Nanobody variants against a Micrococcales uracil-DNA glycosylase family protein

The starting design is a 121-residue nanobody modelled against a uracil-DNA glycosylase family protein from Micrococcales. All structures and binding effects here come from computation rather than measurement.

Target sequence: MRQQGWQPLYTASANARIVVIGQAPGRRAQSSGVPWDDASGKNLIDWLGVTEEQFRNPNLFSLLPMDFYYPGAGRSGDLPPRKGFADRWHPPLLALMPDIRLTLLIGRYAQMRYLPSARHDTLTDTVRNYRRFMPQQFPLVHPSPLNFRWKTKNPWFATDVLPELRTHVRAALDYTVTRELSTQSGRNPEHPDRECENR

Starting design: EVQLVESGGGLVQAGGSLRLSCAASGFVDSVYRYDWYRQAPGKQRVVVASIRSDGTLRYSNSVKGRFTISRDNAKNTVYLQMNSLKPEDTAVYYCAALVFRSDLGFYYLYWGQGTQVTVSS

A model of the two together, with the target as the first chain:
Amino acid sequence: MRQQGWQPLYTASANARIVVIGQAPGRRAQSSGVPWDDASGKNLIDWLGVTEEQFRNPNLFSLLPMDFYYPGAGRSGDLPPRKGFADRWHPPLLALMPDIRLTLLIGRYAQMRYLPSARHDTLTDTVRNYRRFMPQQFPLVHPSPLNFRWKTKNPWFATDVLPELRTHVRAALDYTVTRELSTQSGRNPEHPDRECENR
Amino acid sequence: EVQLVESGGGLVQAGGSLRLSCAASGFVDSVYRYDWYRQAPGKQRVVVASIRSDGTLRYSNSVKGRFTISRDNAKNTVYLQMNSLKPEDTAVYYCAALVFRSDLGFYYLYWGQGTQVTVSS
Repeated sequence: MRQQGWQPLYTASANARIVVIGQAPGRRAQSSGVPWDDASGKNLIDWLGVTEEQFRNPNLFSLLPMDFYYPGAGRSGDLPPRKGFADRWHPPLLALMPDIRLTLLIGRYAQMRYLPSARHDTLTDTVRNYRRFMPQQFPLVHPSPLNFRWKTKNPWFATDVLPELRTHVRAALDYTVTRELSTQSGRNPEHPDRECENR
Repeated sequence: EVQLVESGGGLVQAGGSLRLSCAASGFVDSVYRYDWYRQAPGKQRVVVASIRSDGTLRYSNSVKGRFTISRDNAKNTVYLQMNSLKPEDTAVYYCAALVFRSDLGFYYLYWGQGTQVTVSS
């Protein structure tokens, strides 16, 4: 891992409704210390049909990449996420988020870890066949602007996949919490409210 | 590890009511949350109501105020009271139970077989 100055780039909250499992932070995001703080993040927010405020709200979205740090540059692109990193760190964090309704799996490494039945399929075929993994999981290609050629070759992504994604993102976020609220302990701890039992 | 059996579906006129039941068996003490999902013809399966082990209730906006989820811990049964039914409520309704699988490192949903609800206009 790089010397001091780099922060792990992930977010988690017990109230998160959607978890976004991407490959790893890019160099720009790592430098700013803000997950998805780059052009890919802007595209992802657009694909999801949400506001930046919603995307950045940890009580709605958990941002949980396969590696929490920029892995560095390789010969023809960024290095892969570190082997075993997600196996070490994802389980305890996911255990803290029981209200996840939808898991977004961006790219090959996330999909290989969480969609074993698609392990021998191409990324394109896995994304094309997203209905196989509903309602809990949704595979996506990386939202990099540099991926425009793939989107041109695969117009069904914009016309079929993205509308369905937006529908399910909205459904996962569009819940009303109806809590059984009791004010007994918060107002008068020494004077219990006896009216709660017979209403 | 958790088995779920739904019942109570059927045909009902718009404006009517139905009560769905979901009998749970197996390792029910480890269930964190029960959900009711529905799948309308040609649509994806979506959650409509949830009850957590701590009593927290959640409803989709499409059923809020019309549907009530409840639980009888003694019978290990979860209910969905559906009032003011509309034709768009026509779907197969599934009970689901969320359990943390420590051997897998994540929460896993166990599903029932589903029960058909048809609301005629």

Numbering is sequential along each chain and follows no antibody scheme. The binder's CDR2 pairs backbone to backbone with a target strand at Thr176 and Thr178. CDR1 and CDR2 side chains gather around the target loop bearing Pro98, Asp99 and Arg101. CDR3 lies against target Ala95 and Pro98, while framework Tyr37 and Trp111 rest on target Pro135. Each candidate is built on the best design so far, the incumbent.

Asp35Trp/Arg52Asn replaces two binder residues that form salt bridges, CDR1 Asp35 with target Arg101 and CDR2 Arg52 with target Asp99. Versus the starting design, this candidate is predicted to bind far worse, and it is dropped. No reliable pose emerges. Losing both charge pairs is a likely cause, though the bulk of tryptophan could also matter.

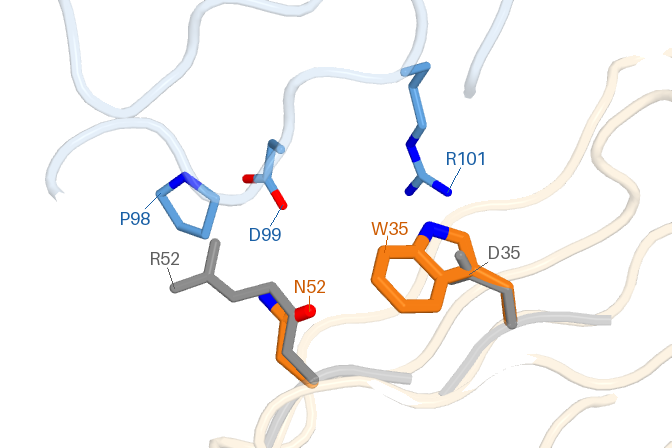
Asp35Trp/Arg52Asn laid onto the earlier pose near target Asp99 and Arg101, with old side chains gray, new ones orange and target residues blue. Here and below, any dashes link polar atoms that lie close in one sampled model; the discussion ignores those that don't recur across predictions.

Tyr32Arg changes a CDR1 residue that rests on target Pro98. In the model it seems to help binding, and it becomes the incumbent. Arg32 hydrogen-bonds to the backbone of target Ala95. Binder Arg33 gains a bond to the backbone of target Ile100, and CDR3 adds contacts with target Leu94 and Met97. A long, flexible donor may suit this helix end better than a ring.

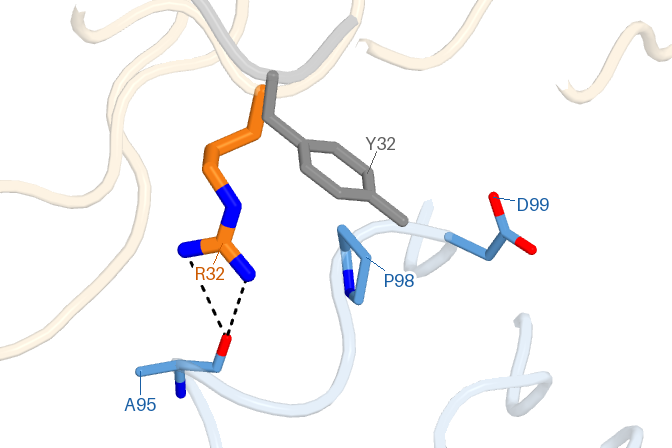
Tyr32Arg beside target Ala95, Pro98 and Asp99.

Arg33Trp/Tyr107Val alters CDR1 Arg33, which bonds to the target backbone at Pro98 and Ile100, and CDR3 Tyr107, which bonds to and lies against target Leu94 and Ala95. The expected effect on affinity is strongly detrimental. The complex cannot be placed with confidence. Both changes remove donors to the target backbone, so either could be responsible.

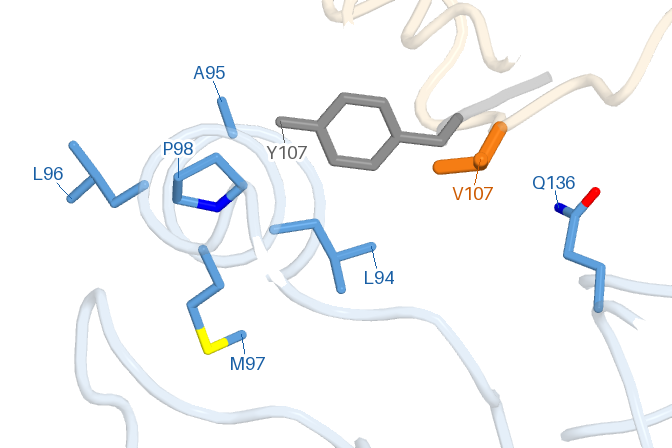
Tyr107Val with target Leu94, Ala95, Pro98 and Gln136.

Arg58His changes a CDR2 residue that forms a salt bridge with target Asp99 but also sits near target Arg17 and Arg101. With histidine in place, the binder is predicted to hold the target about equally well, so the incumbent stays. His58 keeps contact with target Asp99, Tyr175 and Val177 and hydrogen-bonds to target Arg101. Reduced repulsion may offset the lost salt bridge.

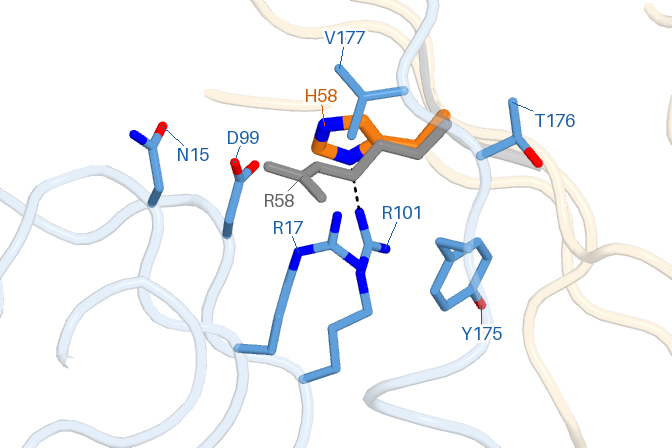
Arg58His among target Arg17, Asp99, Arg101 and Tyr175.

Arg32Phe/Arg58Val replaces that same CDR2 arginine along with the CDR1 arginine bonded to target Ala95. Following these changes, computed binding is essentially unaltered, and neither is kept. Phe32 rests on target Pro98 and Val58 on target Tyr175, while binder Arg33 loses its bond to target Ile100. The changes could each be neutral, or they could cancel.

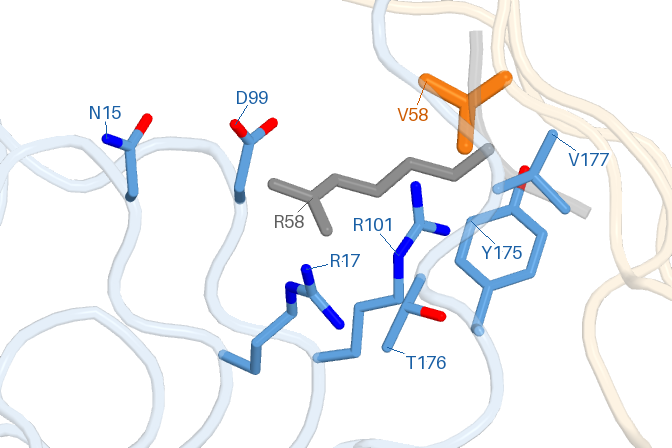
Arg58Val near target Arg101, Tyr175 and Val177.

Arg32Phe alone replaces the donor to target Ala95 and leaves binder Arg58 in place. After this change, predicted affinity is far lower. Phe32 only grazes target Pro98, and the bond from binder Arg33 to target Ile100 again disappears. The previous candidate differs only by Val58, which suggests that a small nonpolar residue there compensates for Phe32.

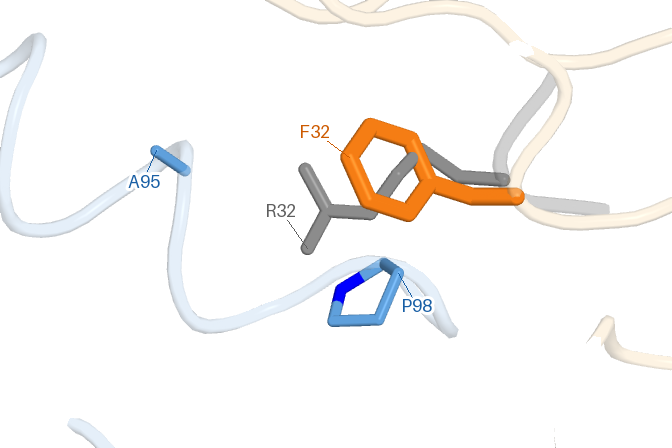
Arg32Phe beside target Ala95 and Pro98.

Gly105Leu adds a side chain in CDR3, where glycine just brushes target Pro91, Leu94 and Arg113. Versus the incumbent, it is modelled to bind worse. Leu105 does settle against target Pro91 and Arg113, and binder Phe106 gains contacts too, so the contacts do not explain the loss. The loop may need glycine's backbone freedom.

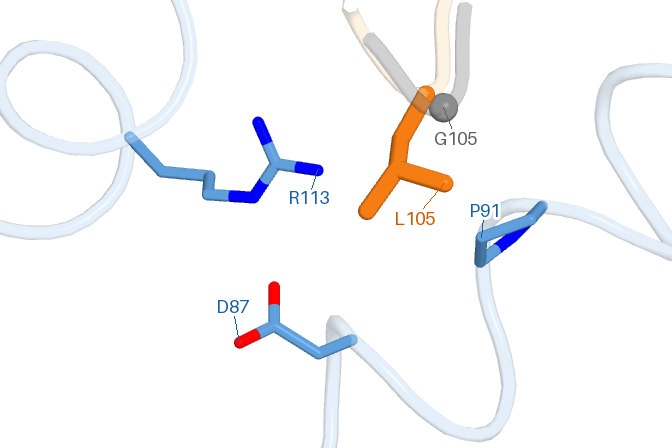
Gly105Leu with target Asp87, Pro91 and Arg113.

Arg33Tyr changes the CDR1 residue that lies along target Arg101 and bonds to the neighboring backbone. By prediction it hurts binding badly, leaving no dependable pose. As with the candidate carrying Trp33, a bulky ring probably fits poorly against this loop.

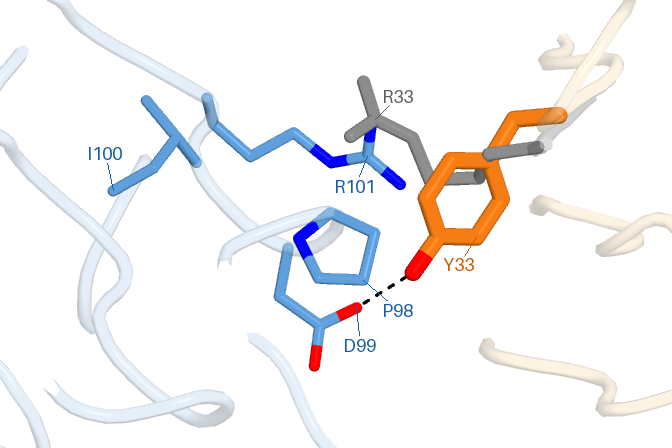
Arg33Tyr at the target loop from Pro98 to Arg101.

Ser50Asn enlarges a CDR2 residue that hydrogen-bonds to target Arg101. The computed effect on affinity is strongly detrimental, and serine stays. Asn50 still bonds to that arginine, so the contacts offer no explanation. The larger amide may be hard to accommodate.

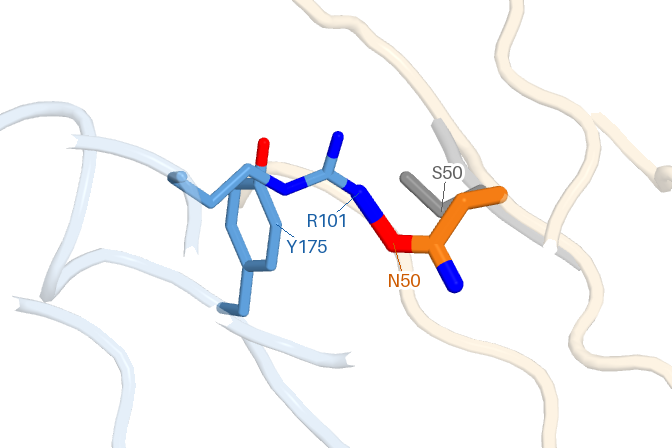
Ser50Asn beside target Arg101 and Tyr175.

Tyr59Met changes a CDR2 residue whose backbone pairs with target Thr176. With methionine in place, the binder is expected to bind better, and this candidate becomes the incumbent. The pairing persists, and framework Val47 now touches target Arg101. The benefit may be indirect, through a small adjustment in how the binder sits.

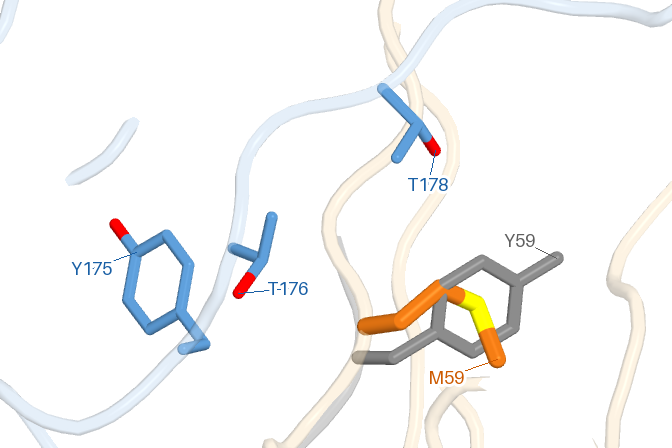
Tyr59Met along target Tyr175, Thr176 and Thr178.

Thr56Ile/Arg58Leu alters two CDR2 residues. Thr56 skims target Val177 and Thr178, while Arg58 still pairs with target Asp99 close to the two target arginines. Following these changes, predicted binding is enhanced, and both are carried forward. Leu58 lies against target Tyr175 and Val177, Ile56 makes only glancing contact, and framework Arg45 reaches target Pro135. Nonpolar contact without charge repulsion would fit the Val58 result, but the two changes are not tested separately.

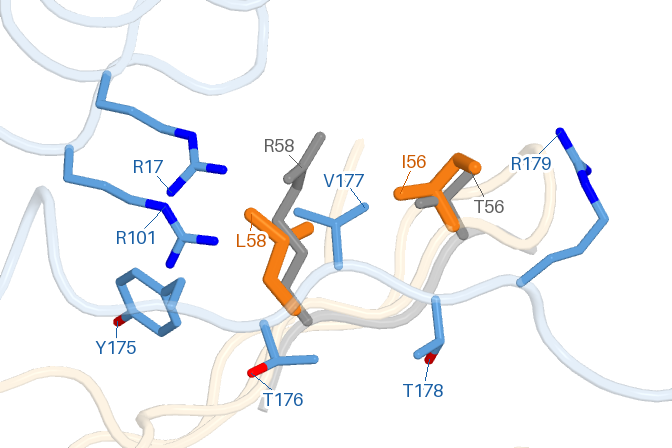
Thr56Ile/Arg58Leu with target Arg17, Arg101 and the strand from Tyr175 to Arg179.

Arg33Asp/Gly55Asn reverses the CDR1 charge next to target Arg101 and replaces a CDR2 glycine whose backbone pairs with target Glu180. After these changes, modelled affinity is about the same, and the incumbent stands. Asp33 forms a salt bridge with target Arg101, but it sits near target Asp99 and lacks the bond to target Pro98. Asn55 keeps the pairing and adds contact with target Glu180. Either charge at binder position 33 meets both attraction and repulsion, which may explain the tie, although Asn55 could mask a cost.

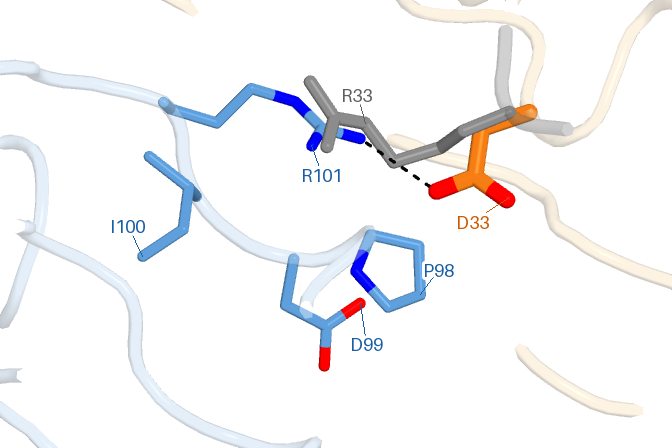
Arg33Asp near target Pro98, Asp99 and Arg101.

Asp35Thr/Phe100Leu replaces the CDR1 salt-bridge partner of target Arg101 and the CDR3 ring covering target Pro91, Leu94 and Ala95. Versus the incumbent, it is predicted to bind far worse, with no trustworthy pose. Both candidates lacking Asp35 fare this way, which points to its charge, but each carries a second change that could be responsible.

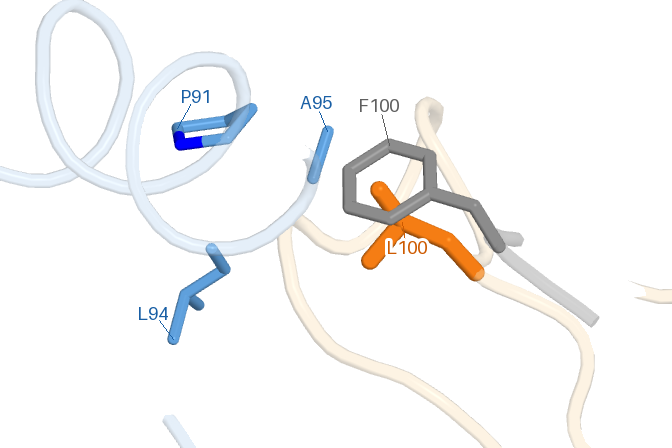
Phe100Leu with target Pro91, Leu94 and Ala95.

Phe106Tyr adds a hydroxyl to a CDR3 ring that leans on target Tyr114. In the model it seems neutral for binding, and phenylalanine stays. Tyr106 makes the same contact, so the ring probably does the work.

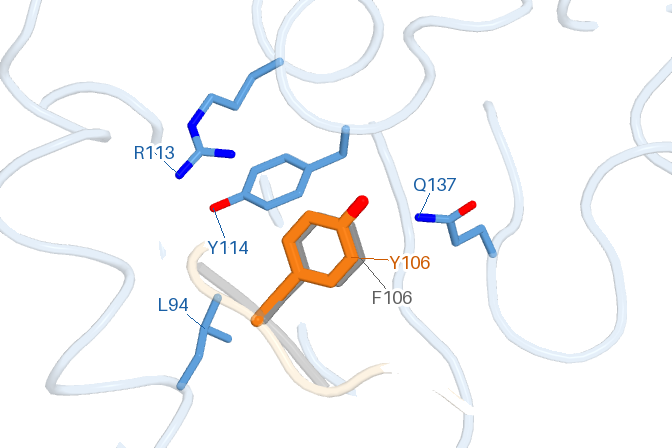
Phe106Tyr near target Leu94, Arg113 and Tyr114.

Ile56Glu/Leu57Asn makes two CDR2 residues polar. Ile56 lightly touches the target strand, while Leu57 pairs with the backbone of target Thr178 and lies against target Arg179 and Glu180. The expected effect on affinity is detrimental, and neither change is kept. Glu56 gains a salt bridge with target Arg179 but comes near target Asp99. Asn57 keeps only the backbone pairing. Repulsion and lost packing may together outweigh the new charge pair.

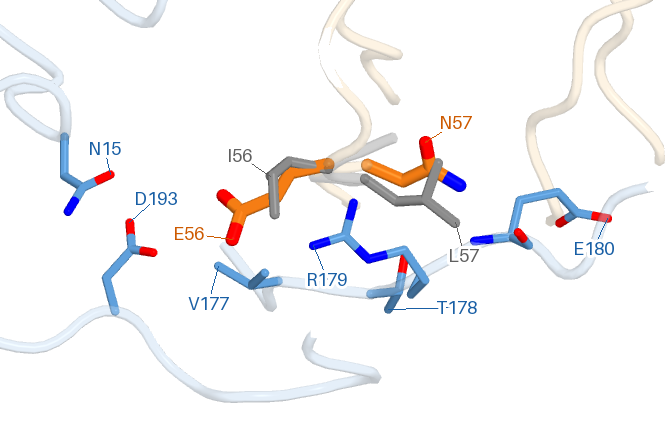
Ile56Glu/Leu57Asn along target Val177, Thr178, Arg179 and Glu180.

The best design of the series carries Tyr32Arg/Thr56Ile/Arg58Leu/Tyr59Met. It is predicted to bind far better than the start, and its interface is modelled with confidence. Here binder Arg32 rests on target Pro98 without its earlier bond to target Ala95, so that bond may not be the whole reason for its advantage.

Final design: EVQLVESGGGLVQAGGSLRLSCAASGFVDSVRRYDWYRQAPGKQRVVVASIRSDGILLMSNSVKGRFTISRDNAKNTVYLQMNSLKPEDTAVYYCAALVFRSDLGFYYLYWGQGTQVTVSS

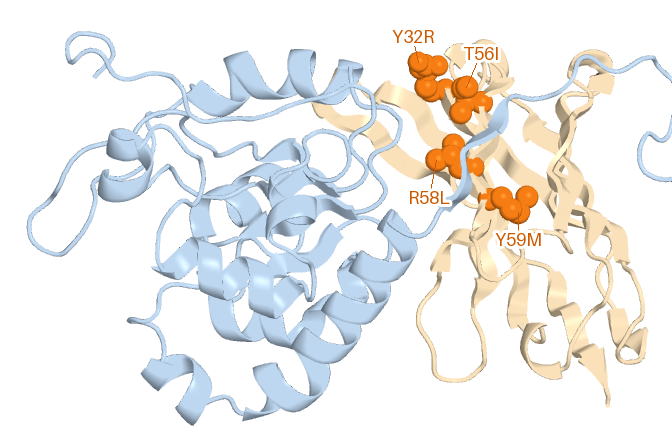
The whole final complex, with the target pale blue, the binder pale orange and the side chains that differ from the start as orange spheres.

The predictions favor a binder that surrounds target Asp99 and Arg101 with well-fitted polar side chains. Single changes support Arg32 and Arg33 over aromatic rings, and the small Ser50 over asparagine, while Asp33 is tolerated alongside Asn55. The salt bridges from binder Asp35 and Arg52 look worth keeping, though they are tested only in double changes.

Along the target strand from Tyr175 to Arg179, the predictions favor CDR2 backbone pairing with nonpolar side chains, as in Ile56, Leu57, Leu58 and Met59. In CDR3 they favor keeping Phe100 and Tyr107 against the target helix at Leu94 and Ala95, again on evidence from double changes, with glycine at 105 and either phenylalanine or tyrosine at 106. They argue against rings at binder positions 32 and 33, added bulk at 50 or 105, and trading the nonpolar pair at 56 and 57 for polar residues.